Designing a minibinder against a bacterial DUF86 domain-containing protein

Target sequence: MVIANLNTARVLELLRFIEACLKELKPFSTVSVGEFLRDKKNPPFVESYLRRALEAVFDIGRHILAKTYGFKEIEYKVIAKELGERGIISRELSDTLYVMAGYRNRMVHFYREITPEELYSIAINNLKDFETFTKEIAVFVKSYEGKRVKK

Starting binder sequence: MSVEEVRRALRKALELYEAGKKDEALLILANLQAAIKQQTDDEELHKQIFETFRKALEAIKSNDPDALEELRKYLDEILELQRKIEEELAQ

In silico complex, binder last:
């Protein structure tokens, strides 16, 4: 079986997109939950950027697994586990991504399954998990490119 | 989280609410909701966590004279949800 080369330019582009999403969310760390809730545009704003960041995380994972292992999985929870089992990311991050996969599905229905207060908590406490992901993937990409450029 | 850690956080949230510090009580519950939910991927428990926290959060934000009684009821329910999660994790 011929496995296609990993498109590292696409992965790096998605990493930059995740970072851009995080930049939009970080200012909420200086906003109280009361202030956050007074602007009814804040919960949908946070939901949208968190969802898009999560989608990009799993798009990266799917792409890497498909191109380096021939693994074609659509389910986010399976992607999270496979990334950890194959050593692309740490086991700790793999467990975190598994939990995060559930949040993406619930964000589609967020007023019925996630409170605005919960979104606020994720925005001020959990952005570091996305940062860890981008760092670990950047390390993986650098190692992958080093192997290709030998000689 | 342990049941005892959840109990302490709920007690603190109630103390802040009674002191008129609604935003601080909301923050404790927001963080607690995320932490409890992250312990399980059981969809039925997630729905129960969502509904119970939604009611507790609404009680904190309410000016209803019955709000304190409702808040105490829903905080007790949150503690029971944590006990259920600990029982499932022990299996």

All structures and outcomes here come from computation, so they reflect predictions rather than measured affinities.

Trial 1. Q33->S in binder helix 2 and L57->F in helix 3 are together predicted to stabilize the complex. Q33 hydrogen-bonds to target T115 and E118, whereas the shorter serine only grazes E118. F57 lies against target T115 and E117, as the leucine does. Its broad ring may cover that surface better, but neither edit is tested alone. Both are carried forward in the current lead.

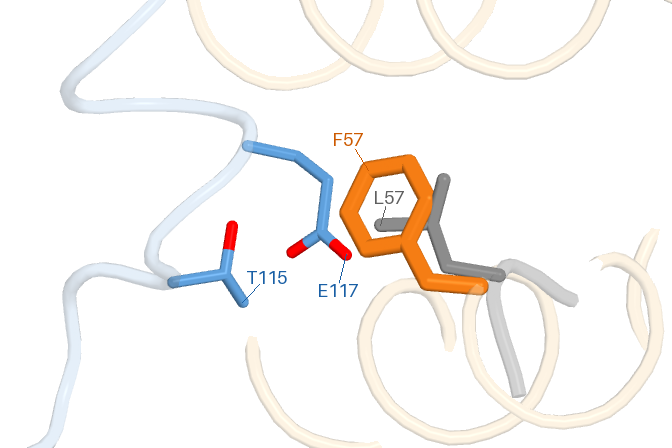
L57->F beside target T115 and E117, with the old side chain gray, the new one orange and target residues blue. Dashes in these pictures mark polar contacts in a single prediction; the text counts only contacts that most of the models share.

Trial 2. Q38->N, in binder helix 2, is predicted to stabilize the complex. Glutamine touches target V99 and hydrogen-bonds to Y103. Asparagine keeps these contacts and also nestles against Y103, while binder S33 gains a hydrogen bond to target E118. The same amide on a shorter, less flexible side chain probably fits more snugly. N38 joins the current lead.

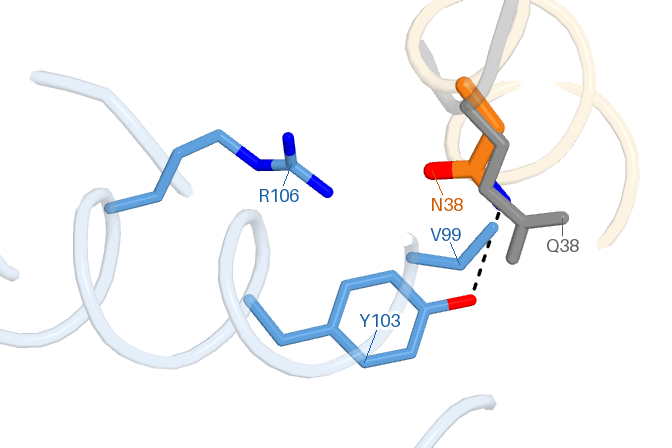
Q38->N with target V99, Y103 and R106.

Trial 3. L26->Y, in binder helix 2, is predicted to destabilize the complex greatly. Leucine makes a simple nonpolar contact with target V33. The tyrosine variant cannot be placed reliably on the target, so its contacts are unknown, though a long, rigid ring may be too bulky here. L26 stays.

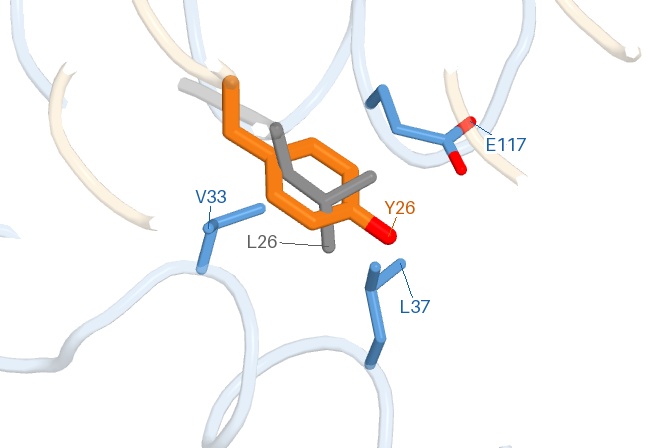
L26->Y with target V33, L37 and E117.

Trial 4. With D23->E in binder helix 2, the prediction is a strongly destabilized complex. Aspartate touches target V33 and hydrogen-bonds to S32 and the G34 backbone. Glutamate keeps the backbone bond but loses the one to S32. Farther away, binder S33 loses its bond to target E118, and binder N38 switches its bond from target Y103 to R106. The extra methylene may nudge the whole helix out of position. The edit is dropped.

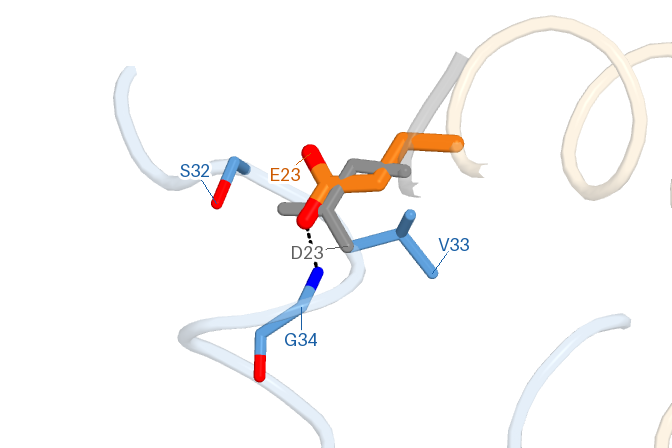
D23->E with target S32, V33 and G34.

Trial 5. N38->Y in binder helix 2, with F50->D and F57->R in helix 3, is predicted to destabilize the complex severely. In the current lead, N38 fits against target V99 and Y103, F50 covers the target loop from Y111 to T115, and F57 meets T115 and E117. No trustworthy binding arrangement emerges for the variant. Swapping aromatic rings for charges while enlarging a snug residue could each contribute. None is kept.

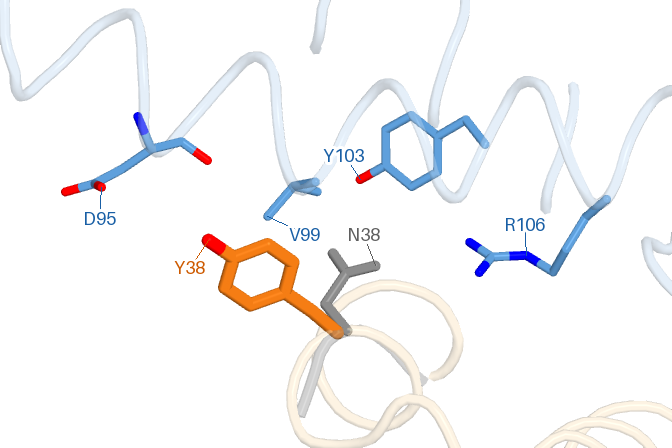
N38->Y, laid onto the earlier design's pose, with target D95, V99, Y103 and R106.

Trial 6. A30->H and K37->Q, both in binder helix 2, are predicted to destabilize the complex sharply. A30 sits against target E117, possibly with little room for a ring. K37 forms a salt bridge with target E118 and a hydrogen bond to the E113 backbone, although it also lies against the like-charged R106. The variant's placement is too uncertain to tell which edit matters, and both are set aside.

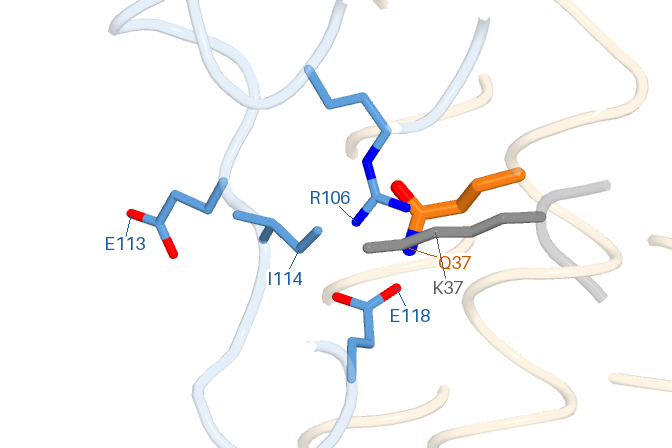
K37->Q with target R106, E113, I114 and E118.

Trial 7. H46->E, in binder helix 3, is predicted to destabilize the complex. Histidine only brushes target R106, while glutamate brings its negative charge near target E113. Binder S33 and N38 also lose their hydrogen bonds to target E118 and Y103. Repulsion in this arrangement is a plausible cause, showing how even a marginal position can matter. H46 remains.

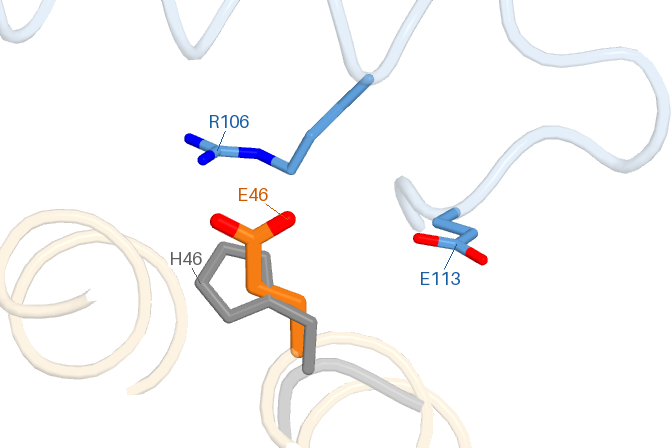
H46->E with target R106 and E113.

Trial 8. A34->M in binder helix 2, D41->F in the following loop and F50->I in helix 3 give a large predicted destabilization. M34 extends alanine's contact with target E118 to Y103 and I122. However, F41 gives up the salt bridge to target K77 and the hydrogen bond to Y98, and I50 reaches only E113 of the loop that phenylalanine spans. These losses probably outweigh the added packing. The current lead is unchanged.

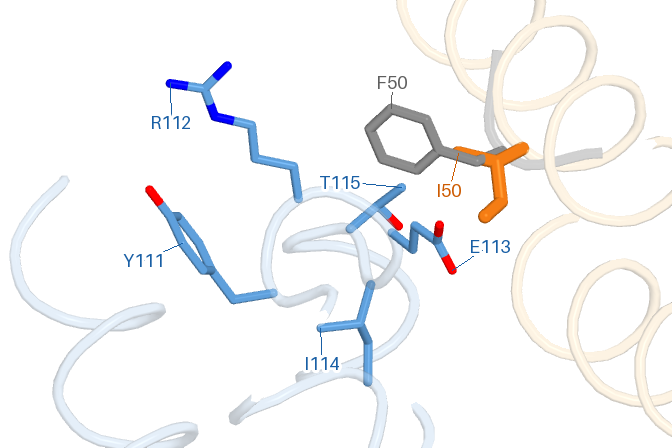
F50->I with target Y111, R112, E113, I114 and T115.

Trial 9. L26->V in binder helix 2, with F50->M and F57->L in helix 3, is predicted to destabilize the complex substantially. V26 still touches target V33, but M50 retains only T115 of the target loop, and L57 keeps E117 while losing T115. Binder N31 also loses its hydrogen bond to target N125. Flat rings seem to cover this region better than aliphatic chains, though the edits cannot be separated. All are discarded.

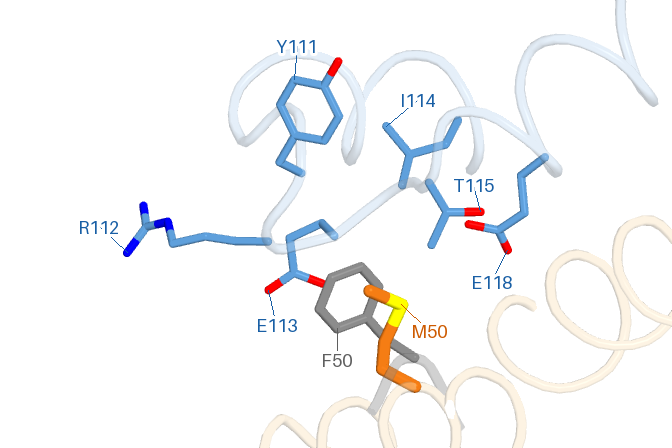
F50->M with target Y111 through T115 and E118.

Trial 10. F57->Y, in binder helix 3, is predicted to destabilize the complex markedly. Both rings rest against target T115 and E117, so the local contacts do not explain the result. Elsewhere, binder K37, N38 and F50 lose their packing with target E118, V99 and Y111, respectively. Accommodating the added hydroxyl may shift the binder. F57 is retained.

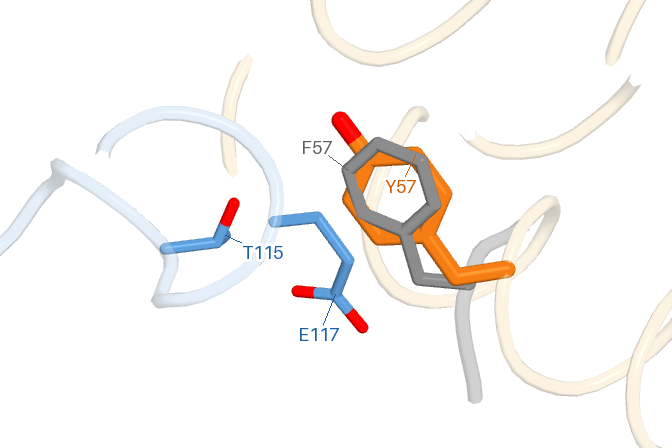
F57->Y with target T115 and E117.

Trial 11. A34->L and K37->Q in binder helix 2, with F50->Y in helix 3, are predicted to stabilize the complex. Leucine reaches beyond target E118 to Y103 and I122, plausibly filling space that alanine leaves empty. Q37 gives up lysine's bonds to target E118 and E113 but rests against R106 without charge repulsion. Y50 keeps a ring over target E113, I114 and T115, though not Y111 or R112. Binder N38 now hydrogen-bonds to the target V99 backbone instead of Y103. The credit belongs to the set, which enters the current lead. That Q37 is tolerated here casts suspicion on A30->H in trial 6.

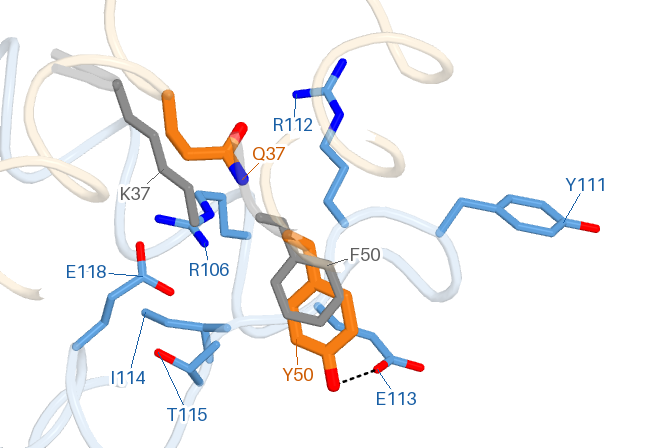
F50->Y and K37->Q with target R106, Y111 through T115, and E118.

Trial 12. For L34->M, in binder helix 2, the prediction is a destabilized complex. Both side chains touch target Y103, E118 and I122, but binder N38 loses its hydrogen bond to the target V99 backbone and its contact with Y103. Branched leucine may fill this site more firmly than flexible methionine, helping to position the nearby asparagine. L34 stays.

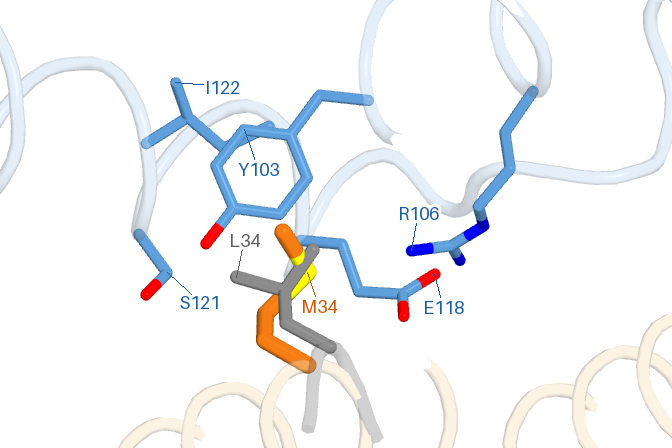
L34->M with target Y103, R106, E118, S121 and I122.

Trial 13. A30->L and L34->I in binder helix 2, with K61->R in helix 3, are predicted to destabilize the complex greatly. In the current lead, A30 touches target E117, K61 forms a salt bridge with it, and L34 sits among Y103, E118 and I122. The variant has no dependable modelled fit. Crowding at position 30 would agree with trial 6, but isoleucine's branching near the backbone or arginine's larger head could also matter. None is adopted.

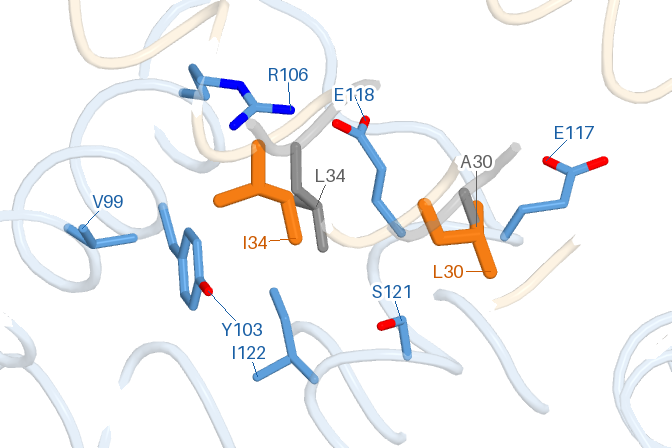
L34->I and A30->L with target V99, Y103, R106, E117, E118, S121 and I122.

Trial 14. L16->A, in binder helix 1, is predicted to leave the stability of the complex about the same. Neither residue makes a consistent contact with the target, which probably explains the indifference. Binder N38 loses its contacts with the target V99 backbone and Y103 here too, so that loss alone cannot account for trial 12. The current lead keeps L16.

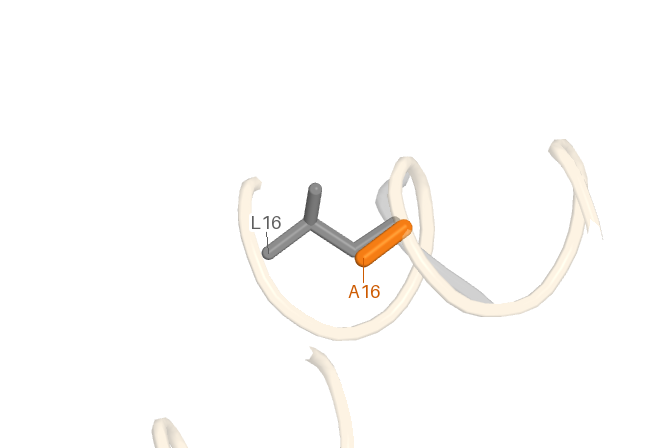
L16->A, with no target residue near enough to be drawn.

Trial 15. D23->E in binder helix 2, D41->M in the loop and Y50->R in helix 3 are predicted to destabilize the complex strongly. E23 preserves aspartate's contacts with target V33 and G34, though this edit is already unfavorable alone in trial 4. M41 loses the salt bridge to target K77. R50 pairs with target E113 but no longer covers I114 and T115. The new charge pair does not rescue the set, which is dropped.

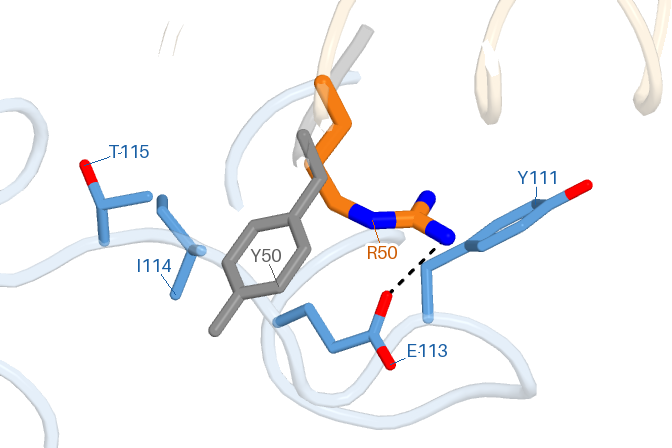
Y50->R with target Y111, E113, I114 and T115.

Trial 16. N31->G and Q37->L in binder helix 2, with E43->K in helix 3, are predicted neither to stabilize nor to destabilize the complex appreciably. Glycine loses asparagine's hydrogen bonds to target S121 and N125. Binder L37 leans on target R106 much as glutamine does, and position 43 loses only a glancing contact with target Y111. The N31 bonds may be dispensable, or another edit may offset their loss. The current lead stands.

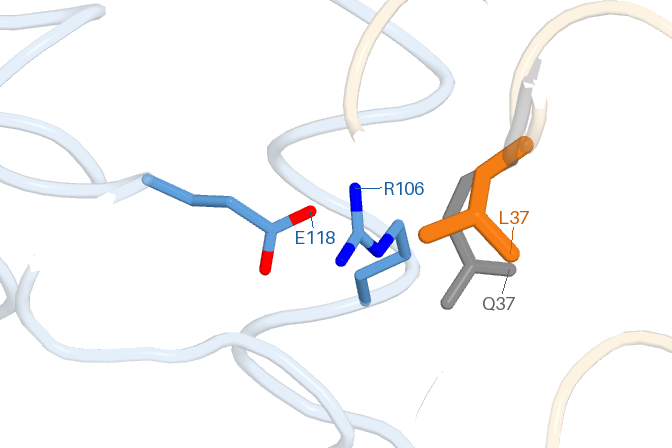
Q37->L with target R106 and E118.

Trial 17. A30->Y and N38->R in binder helix 2, with Y50->W in helix 3, bring a large predicted destabilization. Each enlarges a side chain already touching the target: A30 at E117, N38 at V99 and Y103, and Y50 along E113 to T115. With no reliable structure for the variant complex, crowding is only an inference, though it fits every replacement of A30. These edits are not kept.

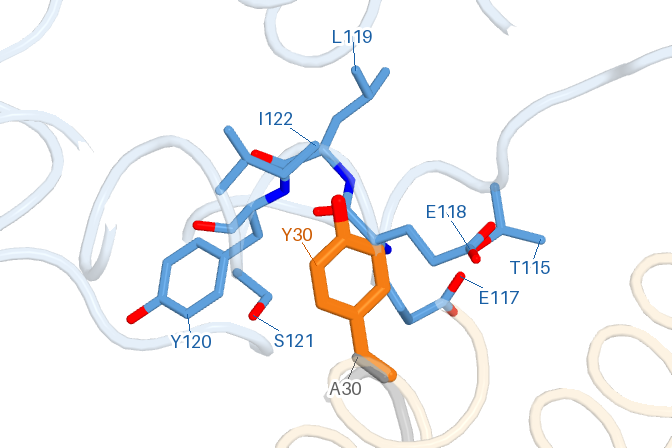
A30->Y, laid onto the earlier design's pose, with target T115 and E117 through I122.

Trial 18. D23->W and L34->N in binder helix 2, with H46->E in helix 3, are predicted to destabilize the complex severely. W23 touches target V33 and L37 but loses the hydrogen bond to the G34 backbone. N34 bonds to target R106 and the V99 backbone while giving up leucine's packing with E118 and I122. E46 this time forms a salt bridge with target R112, which histidine only skims. The new polar contacts apparently cannot make up for the lost fit, and the set is discarded.

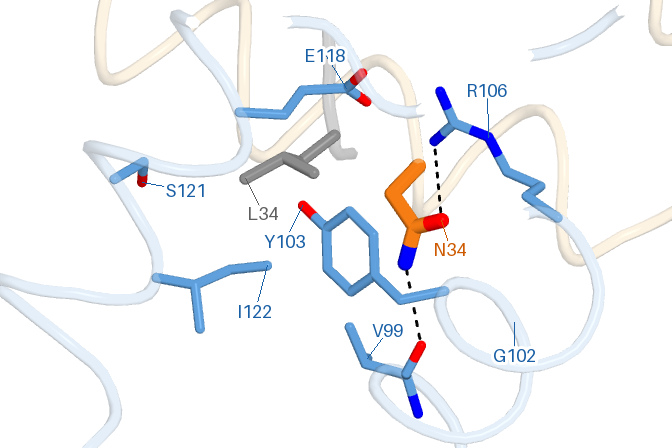
L34->N with target V99, G102, Y103, R106, E118, S121 and I122.

The best design overall comes from trial 11 and carries Q33->S, A34->L, K37->Q, Q38->N, F50->Y and L57->F. It is predicted to form a far more stable complex than the starting binder, with a confidently modelled interface.

Final binder sequence: MSVEEVRRALRKALELYEAGKKDEALLILANLSLAIQNQTDDEELHKQIYETFRKAFEAIKSNDPDALEELRKYLDEILELQRKIEEELAQ

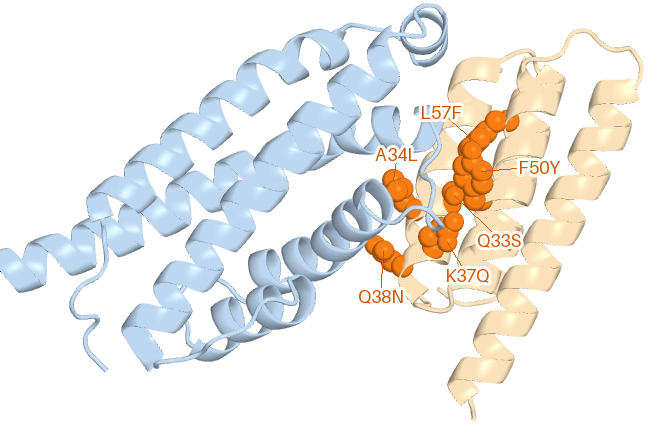
The final complex, with the target pale blue, the binder pale orange and side chains that differ from the start as orange spheres.

The predictions favor a binder whose helices 2 and 3 fit closely against this target. Along binder helix 2, single edits support aspartate over glutamate at 23, by target V33 and G34, and leucine over tyrosine at 26, against V33. They also support leucine over methionine at 34, among target Y103, E118 and I122, and asparagine over glutamine at 38, beside V99 and Y103. Combined edits suggest a small alanine at 30 against target E117, serine at 33 by E118, and an uncharged residue at 37 next to R106.

On binder helix 3, the predictions favor aromatic rings: phenylalanine or tyrosine at 50 over the target loop from E113 to T115, and phenylalanine at 57 against T115 and E117. The final model also retains binder L27 against target Y120, S121 and I124, and salt bridges from binder D41 to target K77 and binder K61 to target E117, although none is tested alone. Binder positions 16, 31 and 43 appear more forgiving.

The predictions advise against bulk at binder positions 26, 30 and 38, glutamate at 46, tyrosine at 57, and trading the ring at 50 for an aliphatic or charged side chain. Some of these warnings rest only on combined edits, but the general pattern favors side chains of the right size and shape over extra polar contacts.